Swap by swap: a three-helix minibinder against a core-binding domain

The target is a core-binding (CB) domain-containing protein from Acidimicrobiaceae.

Target sequence: MGSLRLRTPPDVWELRLYMGRDANGRVHHKHTTFIGSKRAAERELARLSIEFESSALPTQNERTLWGAKTTFNDAILAWKQNGWQDLSPKTVSDYESLYRIHIRDKVGQTPIAKIGVFEIEAYFRSLSERGLGASGIRQVRAILHKAARLAGKWSGGVIPNPVSLVDLLKSSTKKSQVKSPALE

Starting binder sequence: SFEELRREFRAQGADEEFELIMRYYQQNLAEMRRNGAANPEAVELLRESFEYQLRSQLARIRRANQ

Modelled complex:
């Protein structure tokens, strides 16, 4: 939500609101100085949080912050820029190959917020039907899962992770198939 | 709407799956609010995304019940 920091004792506070990440992965915060008691600063932070909920982000254009138009491609490229430097050259090569061949021009163009469980399962089936082995499919899934998780984190919860939802629903379906005792 | 989808899940005997998806929705909404990201457009995006997720899961359930 936001944070409060005493900048200058006893009564000068920095109020910091997390605004989200832009398409380049940069974090945006709104900073405001407030002079008063800690309790008054807490009330002001709460007020600003409500105002933020009822108004656009500083850049409400979906093209400038993580949102409705964010695709798997956007998330993967941001992850590559911020997370692939510590991977082995072979891993990077494998990921780049899988991305180019199987993701970029297919599911990669899909907004993360607009893909359902059924569509994800159908996509993985199509990879199997095209001859991608179990190891390759597992790697593609890992790439999509990590990218969606980072997009969720970087957007502050705006973008749900549909790959995690697949896992949740598989667990629920298994429980649903287990007979429920109606006994005492 | 969520209420219409709740009824459709119940008709398929899948009320527990509906509630799990809605719990995940509420968790995402709470996260959005904690991060100060819950403006009207972001909240609507989340709602539309989860309505789509519910419809996707319902299609899977209906296929399995054929």
């Amino acid at each position: 939500m936001g944070s409060l920091r005493l900048r200058t004792p006893p009564d000068v506070w920095e109020l910091r609101l997390y605004m989200g990440r832009d398409a380049n992965g940069r974090v945006h915060h709104k900073h405001t100085t407030f002079i008063g008691s800690k309790r008054a600063a807490e009330r002001e932070l709460a007020r600003l949080s409500i105002e933020f909920e009822s108004s656009a982000l500083p850049t409400q254009n979906e093209r400038t912050l993580w949102g409705a138009k964010t695709t798997f491609n956007d998330a993967i490229l941001a992850w590559k820029q911020n997370g692939w430097q510590d991977l082995s050259p072979k891993t990077v090569s494998d990921y780049e190959s899988l991305y180019r061949i199987h993701i970029r021009d297919k599911v990669g163009q899909t907004p993360i917020a607009k893909i359902g469980v059924f569509e994800i399962e159908a996509y993985f089936r199509s990879l199997s039907e095209r001859g991608l082995g179990a190891s390759g499919i597992r790697q593609v899934r890992a790439i999509l899962h990590k990218a969606a998780r980072l997009a969720g984190k970087w957007s502050g919860g705006v973008i749900p992770n549909p790959v995690s939802l697949v896992d949740l629903l598989k667990s629920s379906t298994k429980k649903s198939q287990v007979k429920s005792p109606a006994l005492e | 709407s969520f209420e219409e989808l709740r009824r459709e899940f119940r008709a398929q005997g899948a009320d527990e799956e509906f509630e799990l998806i809605m719990r995940y929705y509420q968790q995402n909404l709470a996260e959005m609010r904690r991060n100060g990201a819950a403006n009207p457009e972001a909240v609507e995006l989340l709602r539309e995304s989860f309505e789509y997720q519910l419809r996707s899961q319902l299609a899977r359930i209906r296929r399995a019940n054929q």

Every structure and every binding outcome described here comes from computation; nothing has been measured at the bench.

We begin with Pro40Ser, at the first turn of the binder's third helix. Honestly, the Pro40Ser mutant looks like a wash in the predictions. The starting binder has no docking arrangement the model trusts, and neither does this mutant, so there are no contacts to explain the result. Proline is rigid and serine is small and polar, but that difference doesn't register here. The starting design stays the running best.

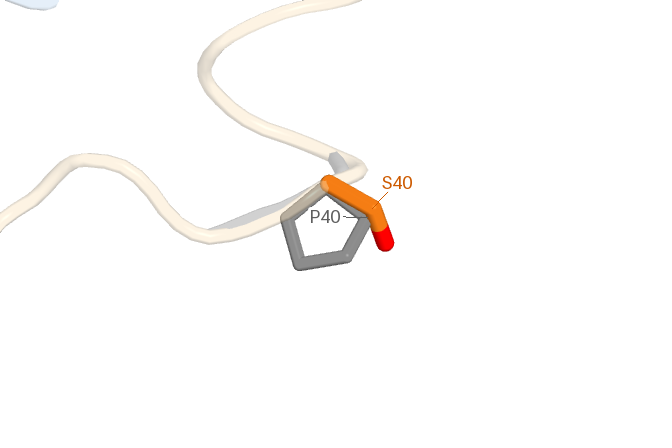
Pro40Ser, with the old side chain in gray and the new one in orange; target residues are blue in these close-ups, but none is close enough to be drawn here. In every panel, a dashed line is a polar contact in that particular model; the description keeps to bonds found in a majority of the models.

Next come two swaps together: Met32Ala + Ala37Val. Residue 32 is near the end of the second helix, and 37 is in the loop that follows. In this double mutant, the binder's predicted hold on the target is unchanged. One swap trims a long, greasy side chain and the other adds a little bulk, but with no reliable docked structure before or after, their separate effects can't be read. The starting design is kept.

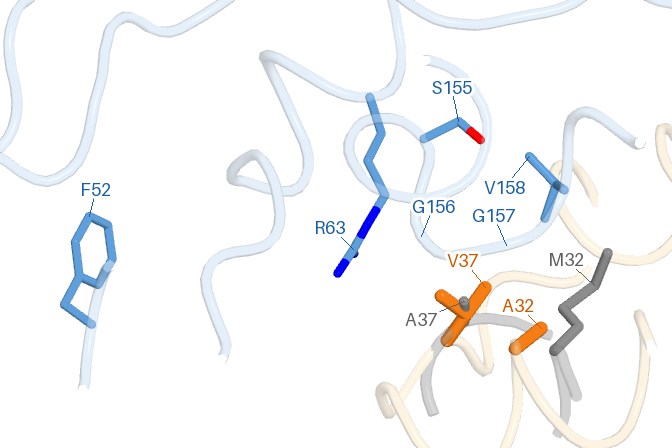
Met32Ala + Ala37Val, drawn with target residues Phe52, Arg63, Ser155, Gly156, Gly157 and Val158.

The next mutant pairs Glu41Arg + Ser56Lys, both on the third helix, one near its start and one well along it. When the pair is modeled, the complex with the target is predicted to be destabilized. Together the swaps remove one negative charge and add two positive ones, which may be part of the problem. The docking is still too uncertain to give contacts, and nothing here separates the two. Neither is carried forward.

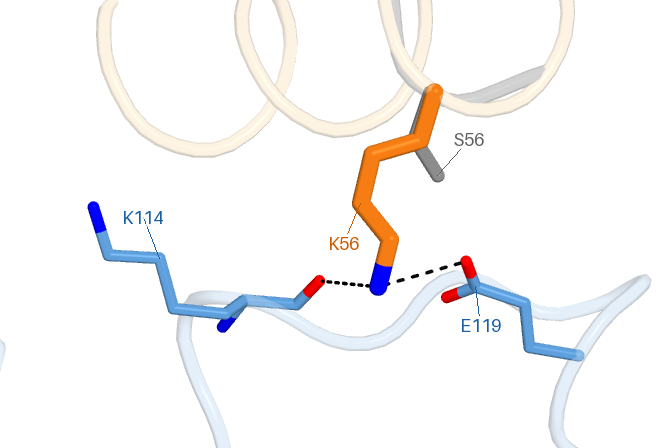
Ser56Lys from the double mutant, drawn with target residues Lys114 and Glu119.

Arg60Gln is a single swap toward the far end of the third helix. Taken alone, the Arg60Gln mutant is predicted to bind the target less tightly than the running best. Glutamine is still polar but gives up arginine's positive charge, and that lost charge is a plausible reason. It remains a guess, because the model offers no dependable contacts for either version. Arg60 stays.

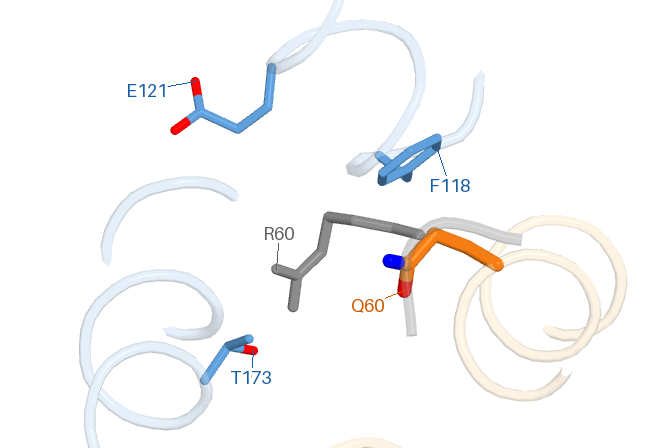
Arg60Gln, drawn with target residues Phe118, Glu121 and Thr173.

Gln53Tyr sits in the middle of the third helix. Against the running best, Gln53Tyr likely loses on predicted binding. The swap trades a flexible amide for a bulky aromatic ring. Losing the amide may be what hurts, though without a trustworthy docked position there is no contact to point to. Gln53 is retained.

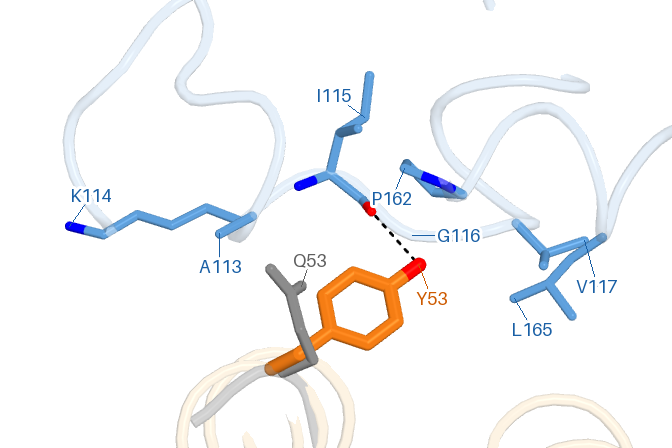
Gln53Tyr, drawn with target residues Ala113, Lys114, Ile115, Gly116, Val117, Pro162 and Leu165.

Glu17Leu falls early in the second helix. Honestly, the Glu17Leu mutant looks like a step backward in the predictions. It replaces a negatively charged side chain with a greasy one, so the missing charge is a possible cause. Again, neither version has a docked structure firm enough to test that. The starting design is still the one to beat.

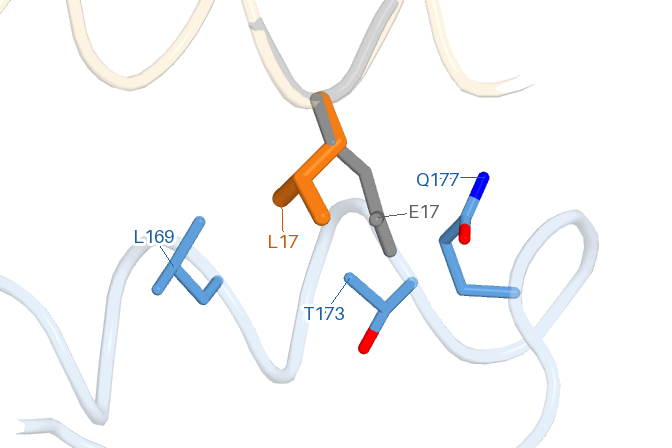
Glu17Leu, drawn with target residues Leu169, Thr173 and Gln177.

Gln53Pro returns to the middle of the third helix with a very different residue. In this mutant, the binder's predicted hold on the target is weaker. Proline generally disrupts the middle of a helix, but tyrosine, which doesn't share that habit, also does worse here. What the two have in common is the loss of glutamine's amide, so that may matter at this position. No reliable contacts are available to confirm it, and Gln53 stays.

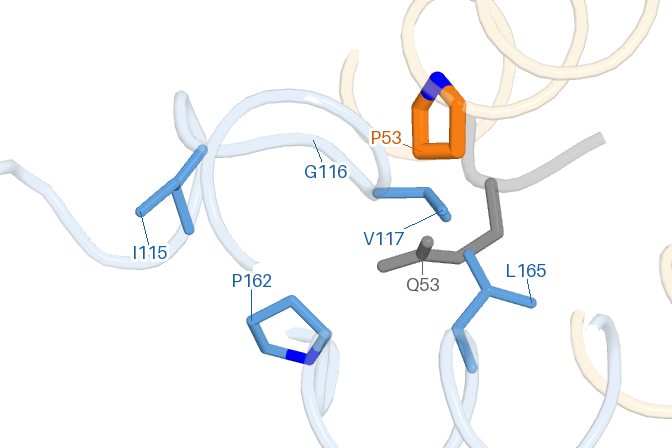
Gln53Pro, drawn with target residues Ile115, Gly116, Val117, Pro162 and Leu165.

Gly36Ile + Ala37Pro changes both residues in the loop between the second and third helices. When the pair is modeled, the complex with the target is predicted to be unaffected. Ile36 now rests against the target's Gly156, while Pro37 makes no lasting contact. The starting binder has no dependable contacts for comparison. One new greasy touch apparently isn't enough to shift the balance, and the swaps are not kept.

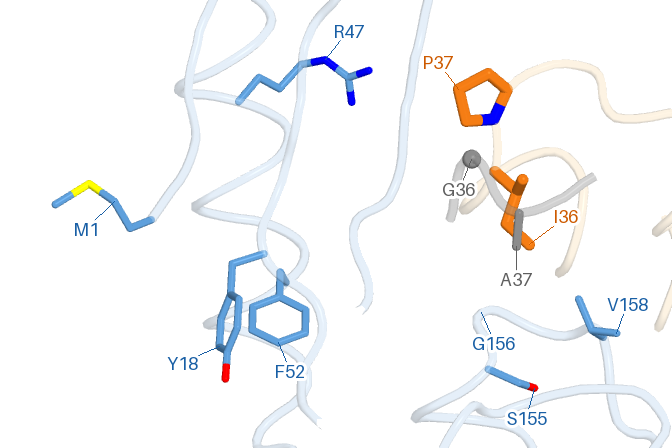
Gly36Ile + Ala37Pro, drawn with target residues Met1, Tyr18, Arg47, Phe52, Ser155, Gly156 and Val158.

Asn39Met is in the same loop, just before the third helix begins. Taken alone, the Asn39Met mutant is predicted to bind the target less tightly than the running best. A polar side chain becomes a long, greasy one, which may simply be a poor fit for this loop. The model gives no trusted contacts for either residue, so the cause stays open. Asn39 is kept.

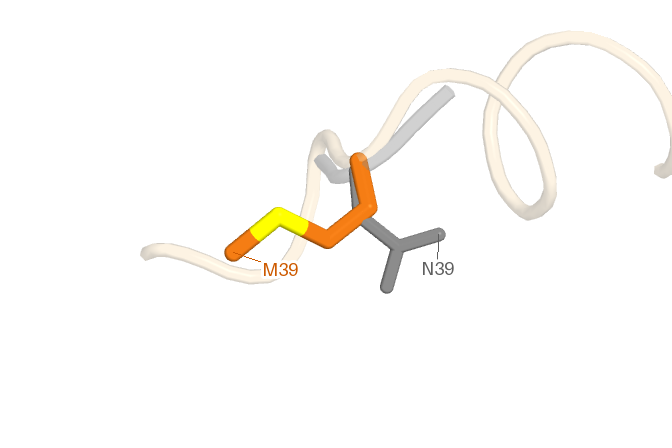
Asn39Met, with no target residue close enough to be drawn.

Tyr52Ile is another swap near the middle of the third helix, right beside Gln53. Against the running best, Tyr52Ile likely wins on predicted binding, and by a large margin. The model now settles on a confident docked arrangement, with Ile52 lying against the target's Lys114. A compact aliphatic side chain may suit this spot better than a large ring with a hydroxyl, although the old tyrosine has no reliable contacts to compare. This mutant becomes the running best.

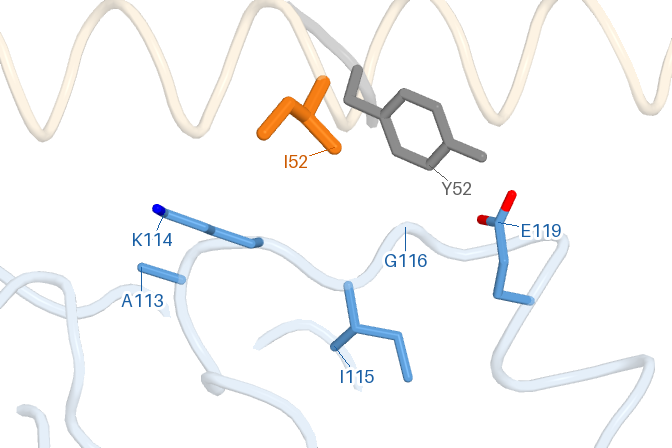
Tyr52Ile, drawn with target residues Ala113, Lys114, Ile115, Gly116 and Glu119.

Met32Ala now gets a test by itself, on top of Ile52. Honestly, the Met32Ala mutant looks like an improvement in the predictions, and a large one. Met32 had been resting against the target's Val158; Ala32 only grazes Gly156, Gly157 and Val158. Elsewhere, the binder's Asn28 side chain gains a hydrogen bond to the backbone of Gly157, Glu31 touches Gly156, and Leu46 reaches Val158. In exchange, Ile21 loses Leu165 and Tyr24 loses a hydrogen bond to the backbone of Asn161. The smaller side chain may let its neighbors come closer. Ala32 is carried forward with Ile52.

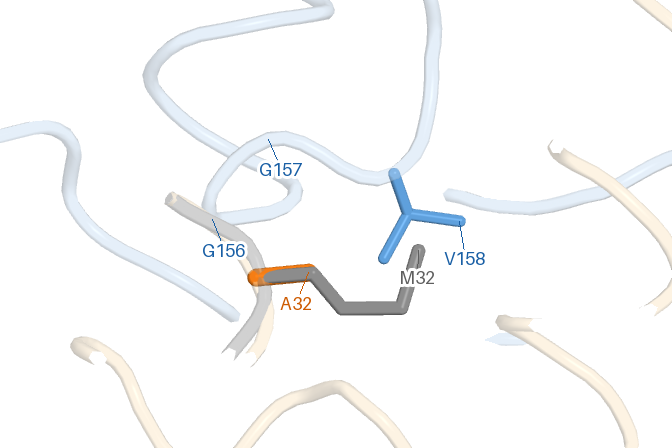
Met32Ala, drawn with target residues Gly156, Gly157 and Val158.

Ala42Asn lies near the start of the third helix. In this mutant, the binder's predicted hold on the target is unchanged. Ala42 touches the target's Val158, and so does Asn42. Asparagine brings a polar group but no new hydrogen bond to the target, which fits the flat result. The running best keeps Ala42.

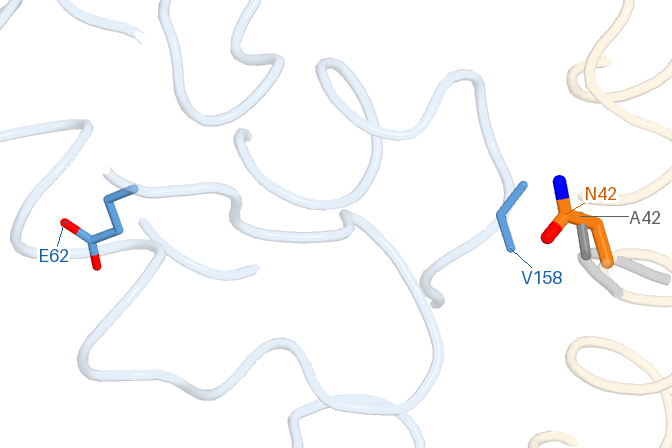
Ala42Asn, drawn with target residues Glu62 and Val158.

Tyr24Asn is in the middle of the second helix. When it is modeled, the complex with the target is predicted to be unaffected. Tyr24 rests against the target's Leu165 and Leu168; the shorter Asn24 keeps Leu165 but gives up Leu168. Meanwhile, the binder's Ala59 picks up a contact with Phe118, which may help offset the loss. Tyr24 remains in the running best.

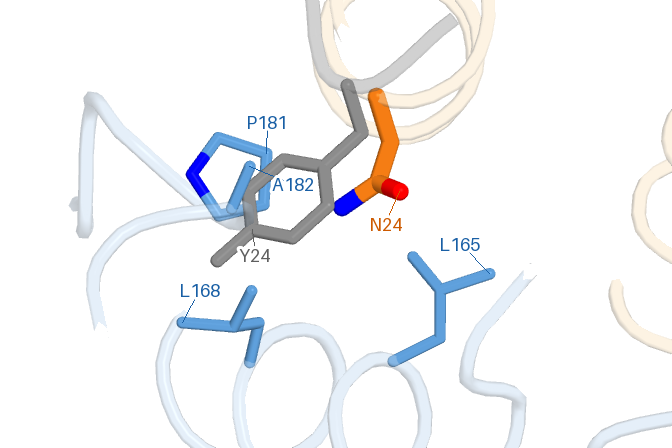
Tyr24Asn, drawn with target residues Leu165, Leu168, Pro181 and Ala182.

Glu41Trp is near the start of the third helix. Taken alone, the Glu41Trp mutant is predicted to bind the target less tightly than the running best. Glu41 has no lasting contact with the target, and even the large Trp41 manages only a glancing one with Ala68. Ile21 regains Leu165, but Glu31 lets go of Gly156. The big ring may cost more than its slight contact returns. Glu41 stays.

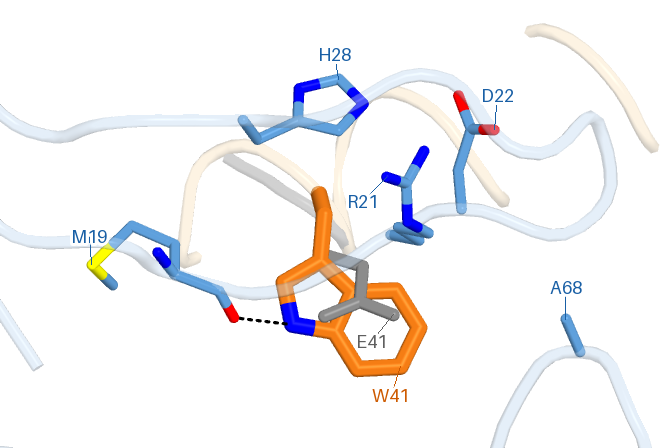
Glu41Trp, drawn with target residues Met19, Arg21, Asp22, His28 and Ala68.

Asn28His + Leu46Ile pairs a swap on the second helix with one on the third. Against the running best, the double mutant likely wins on predicted binding. Locally, little changes: residue 28 still hydrogen-bonds to the backbone of the target's Gly157 and touches Pro160, and residue 46 still sits against Val158. The gains are farther off. Gln12's backbone hydrogen-bonds to Thr173, Glu17 touches Lys170, and Gln57's side chain bonds to the backbone of Lys170, while Glu31 loses Gly156. Those extra contacts may account for the gain, but the pair doesn't show which swap brings them. Both are carried forward.

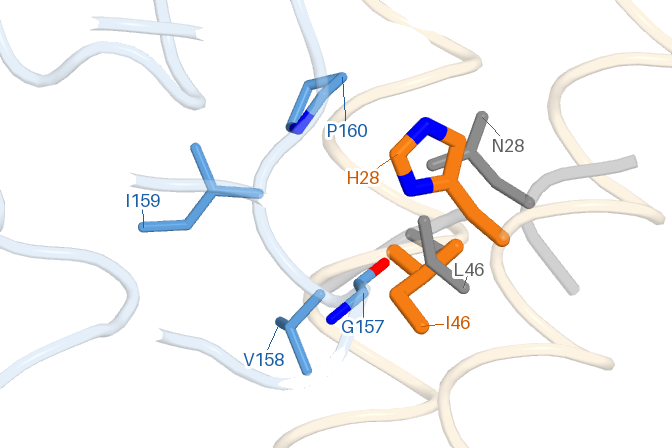
Asn28His + Leu46Ile, drawn with target residues Gly157, Val158, Ile159 and Pro160.

His28Asn puts asparagine back on the second helix while leaving Ile46 in place. Honestly, the His28Asn mutant looks like a step backward in the predictions. Asn28 keeps the hydrogen bond to Gly157's backbone and the contact with Pro160, yet the Gln12, Glu17 and Gln57 contacts with Thr173 and Lys170 disappear. With Ile46 present, then, histidine appears to be the better choice, though its own contacts don't explain why. His28 stays.

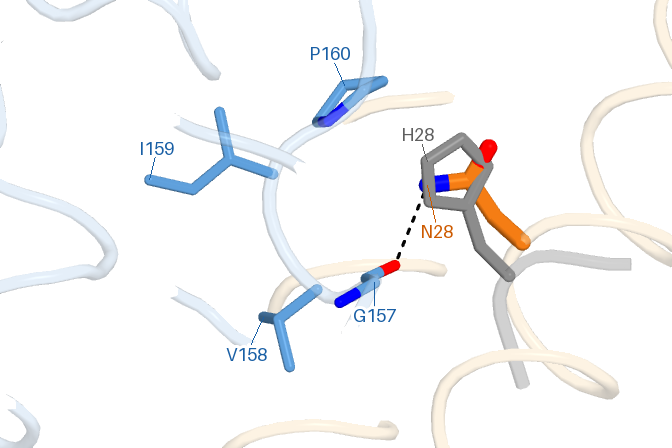
His28Asn, drawn with target residues Gly157, Val158, Ile159 and Pro160.

Glu16Lys + His28Asn repeats that change and adds another at the start of the second helix. In this double mutant, the binder's predicted hold on the target is weaker. Glu16 forms a salt bridge with the target's Lys170; Lys16 makes no lasting contact, plausibly because like charges repel. The whole binder also shifts, and the same three distant contacts vanish. Since His28Asn alone already does worse, the share due to Lys16 is unclear. The running best is unchanged.

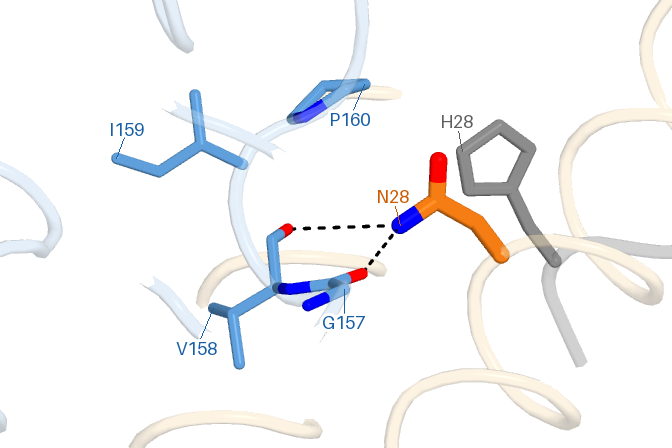
His28Asn from the double mutant, drawn with target residues Gly157, Val158, Ile159 and Pro160.

Ile46Gln is on the third helix, facing Val158. When it is modeled, the complex with the target is predicted to be destabilized. Gln46 still touches Val158 and adds hydrogen bonds to the backbone of Gly157 and Val158, and Tyr24 bonds to the backbone of Asn161. But the binder shifts, and His28 loses its bond to Gly157, Gln12 its bond to Thr173, and Glu17 its touch on Lys170. A polar side chain may suit this greasy spot poorly. Ile46 is kept.

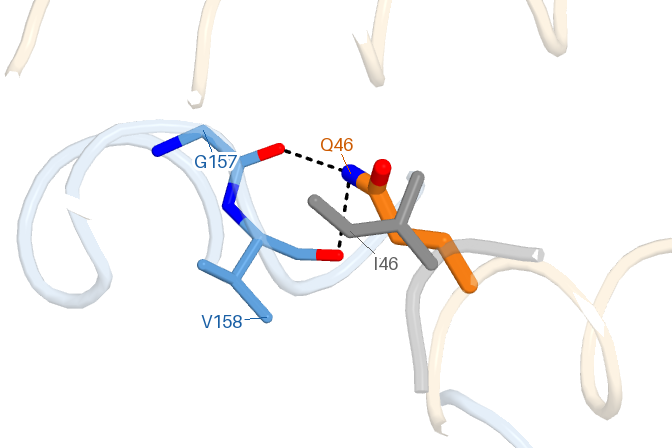
Ile46Gln, drawn with target residues Gly157 and Val158.

The overall best is therefore the starting design with Tyr52Ile, Met32Ala, Asn28His and Leu46Ile, predicted to be far better than where it began.

Final binder sequence: SFEELRREFRAQGADEEFELIMRYYQQHLAEARRNGAANPEAVELIRESFEIQLRSQLARIRRANQ

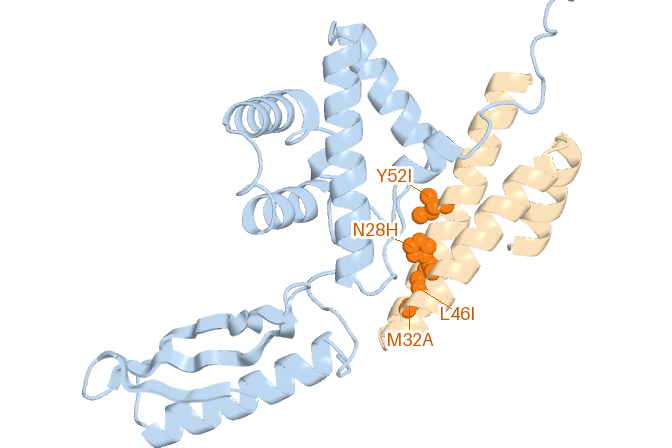
The whole final complex, with the target in pale blue, the binder in pale orange, and the side chains that differ from the start as orange spheres.

What does this target want from a binder? The predictions favor two helices working together. On the third, Gln53 should keep its amide, which bonds to the backbone of the target's Ile115 and Val117; tyrosine and proline both do worse there. Ser56 is small and polar, bonding to Glu119 and nearby backbone, and Arg60 pairs its positive charge with Glu121. Position 52 favors compact, aliphatic isoleucine beside Lys114, and position 46 favors a greasy side chain against Val158, with leucine and isoleucine not separated by a direct test.

On the second helix, the predictions favor negative charge at 16 and 17 near Lys170, greasy residues at 20 and 21 against Leu168 and Leu169, and histidine at 28 beside Gly157 and Pro160. Alanine works well at 32 once Ile52 is present. Position 24 looks tolerant, as does 42.

The swaps to avoid are bulk at 41, lost charge at 17 or 60, and a polar side chain at 46. Added positive charge at 16, or at 41 and 56 together, also looks unwise, though those swaps were only modeled in pairs.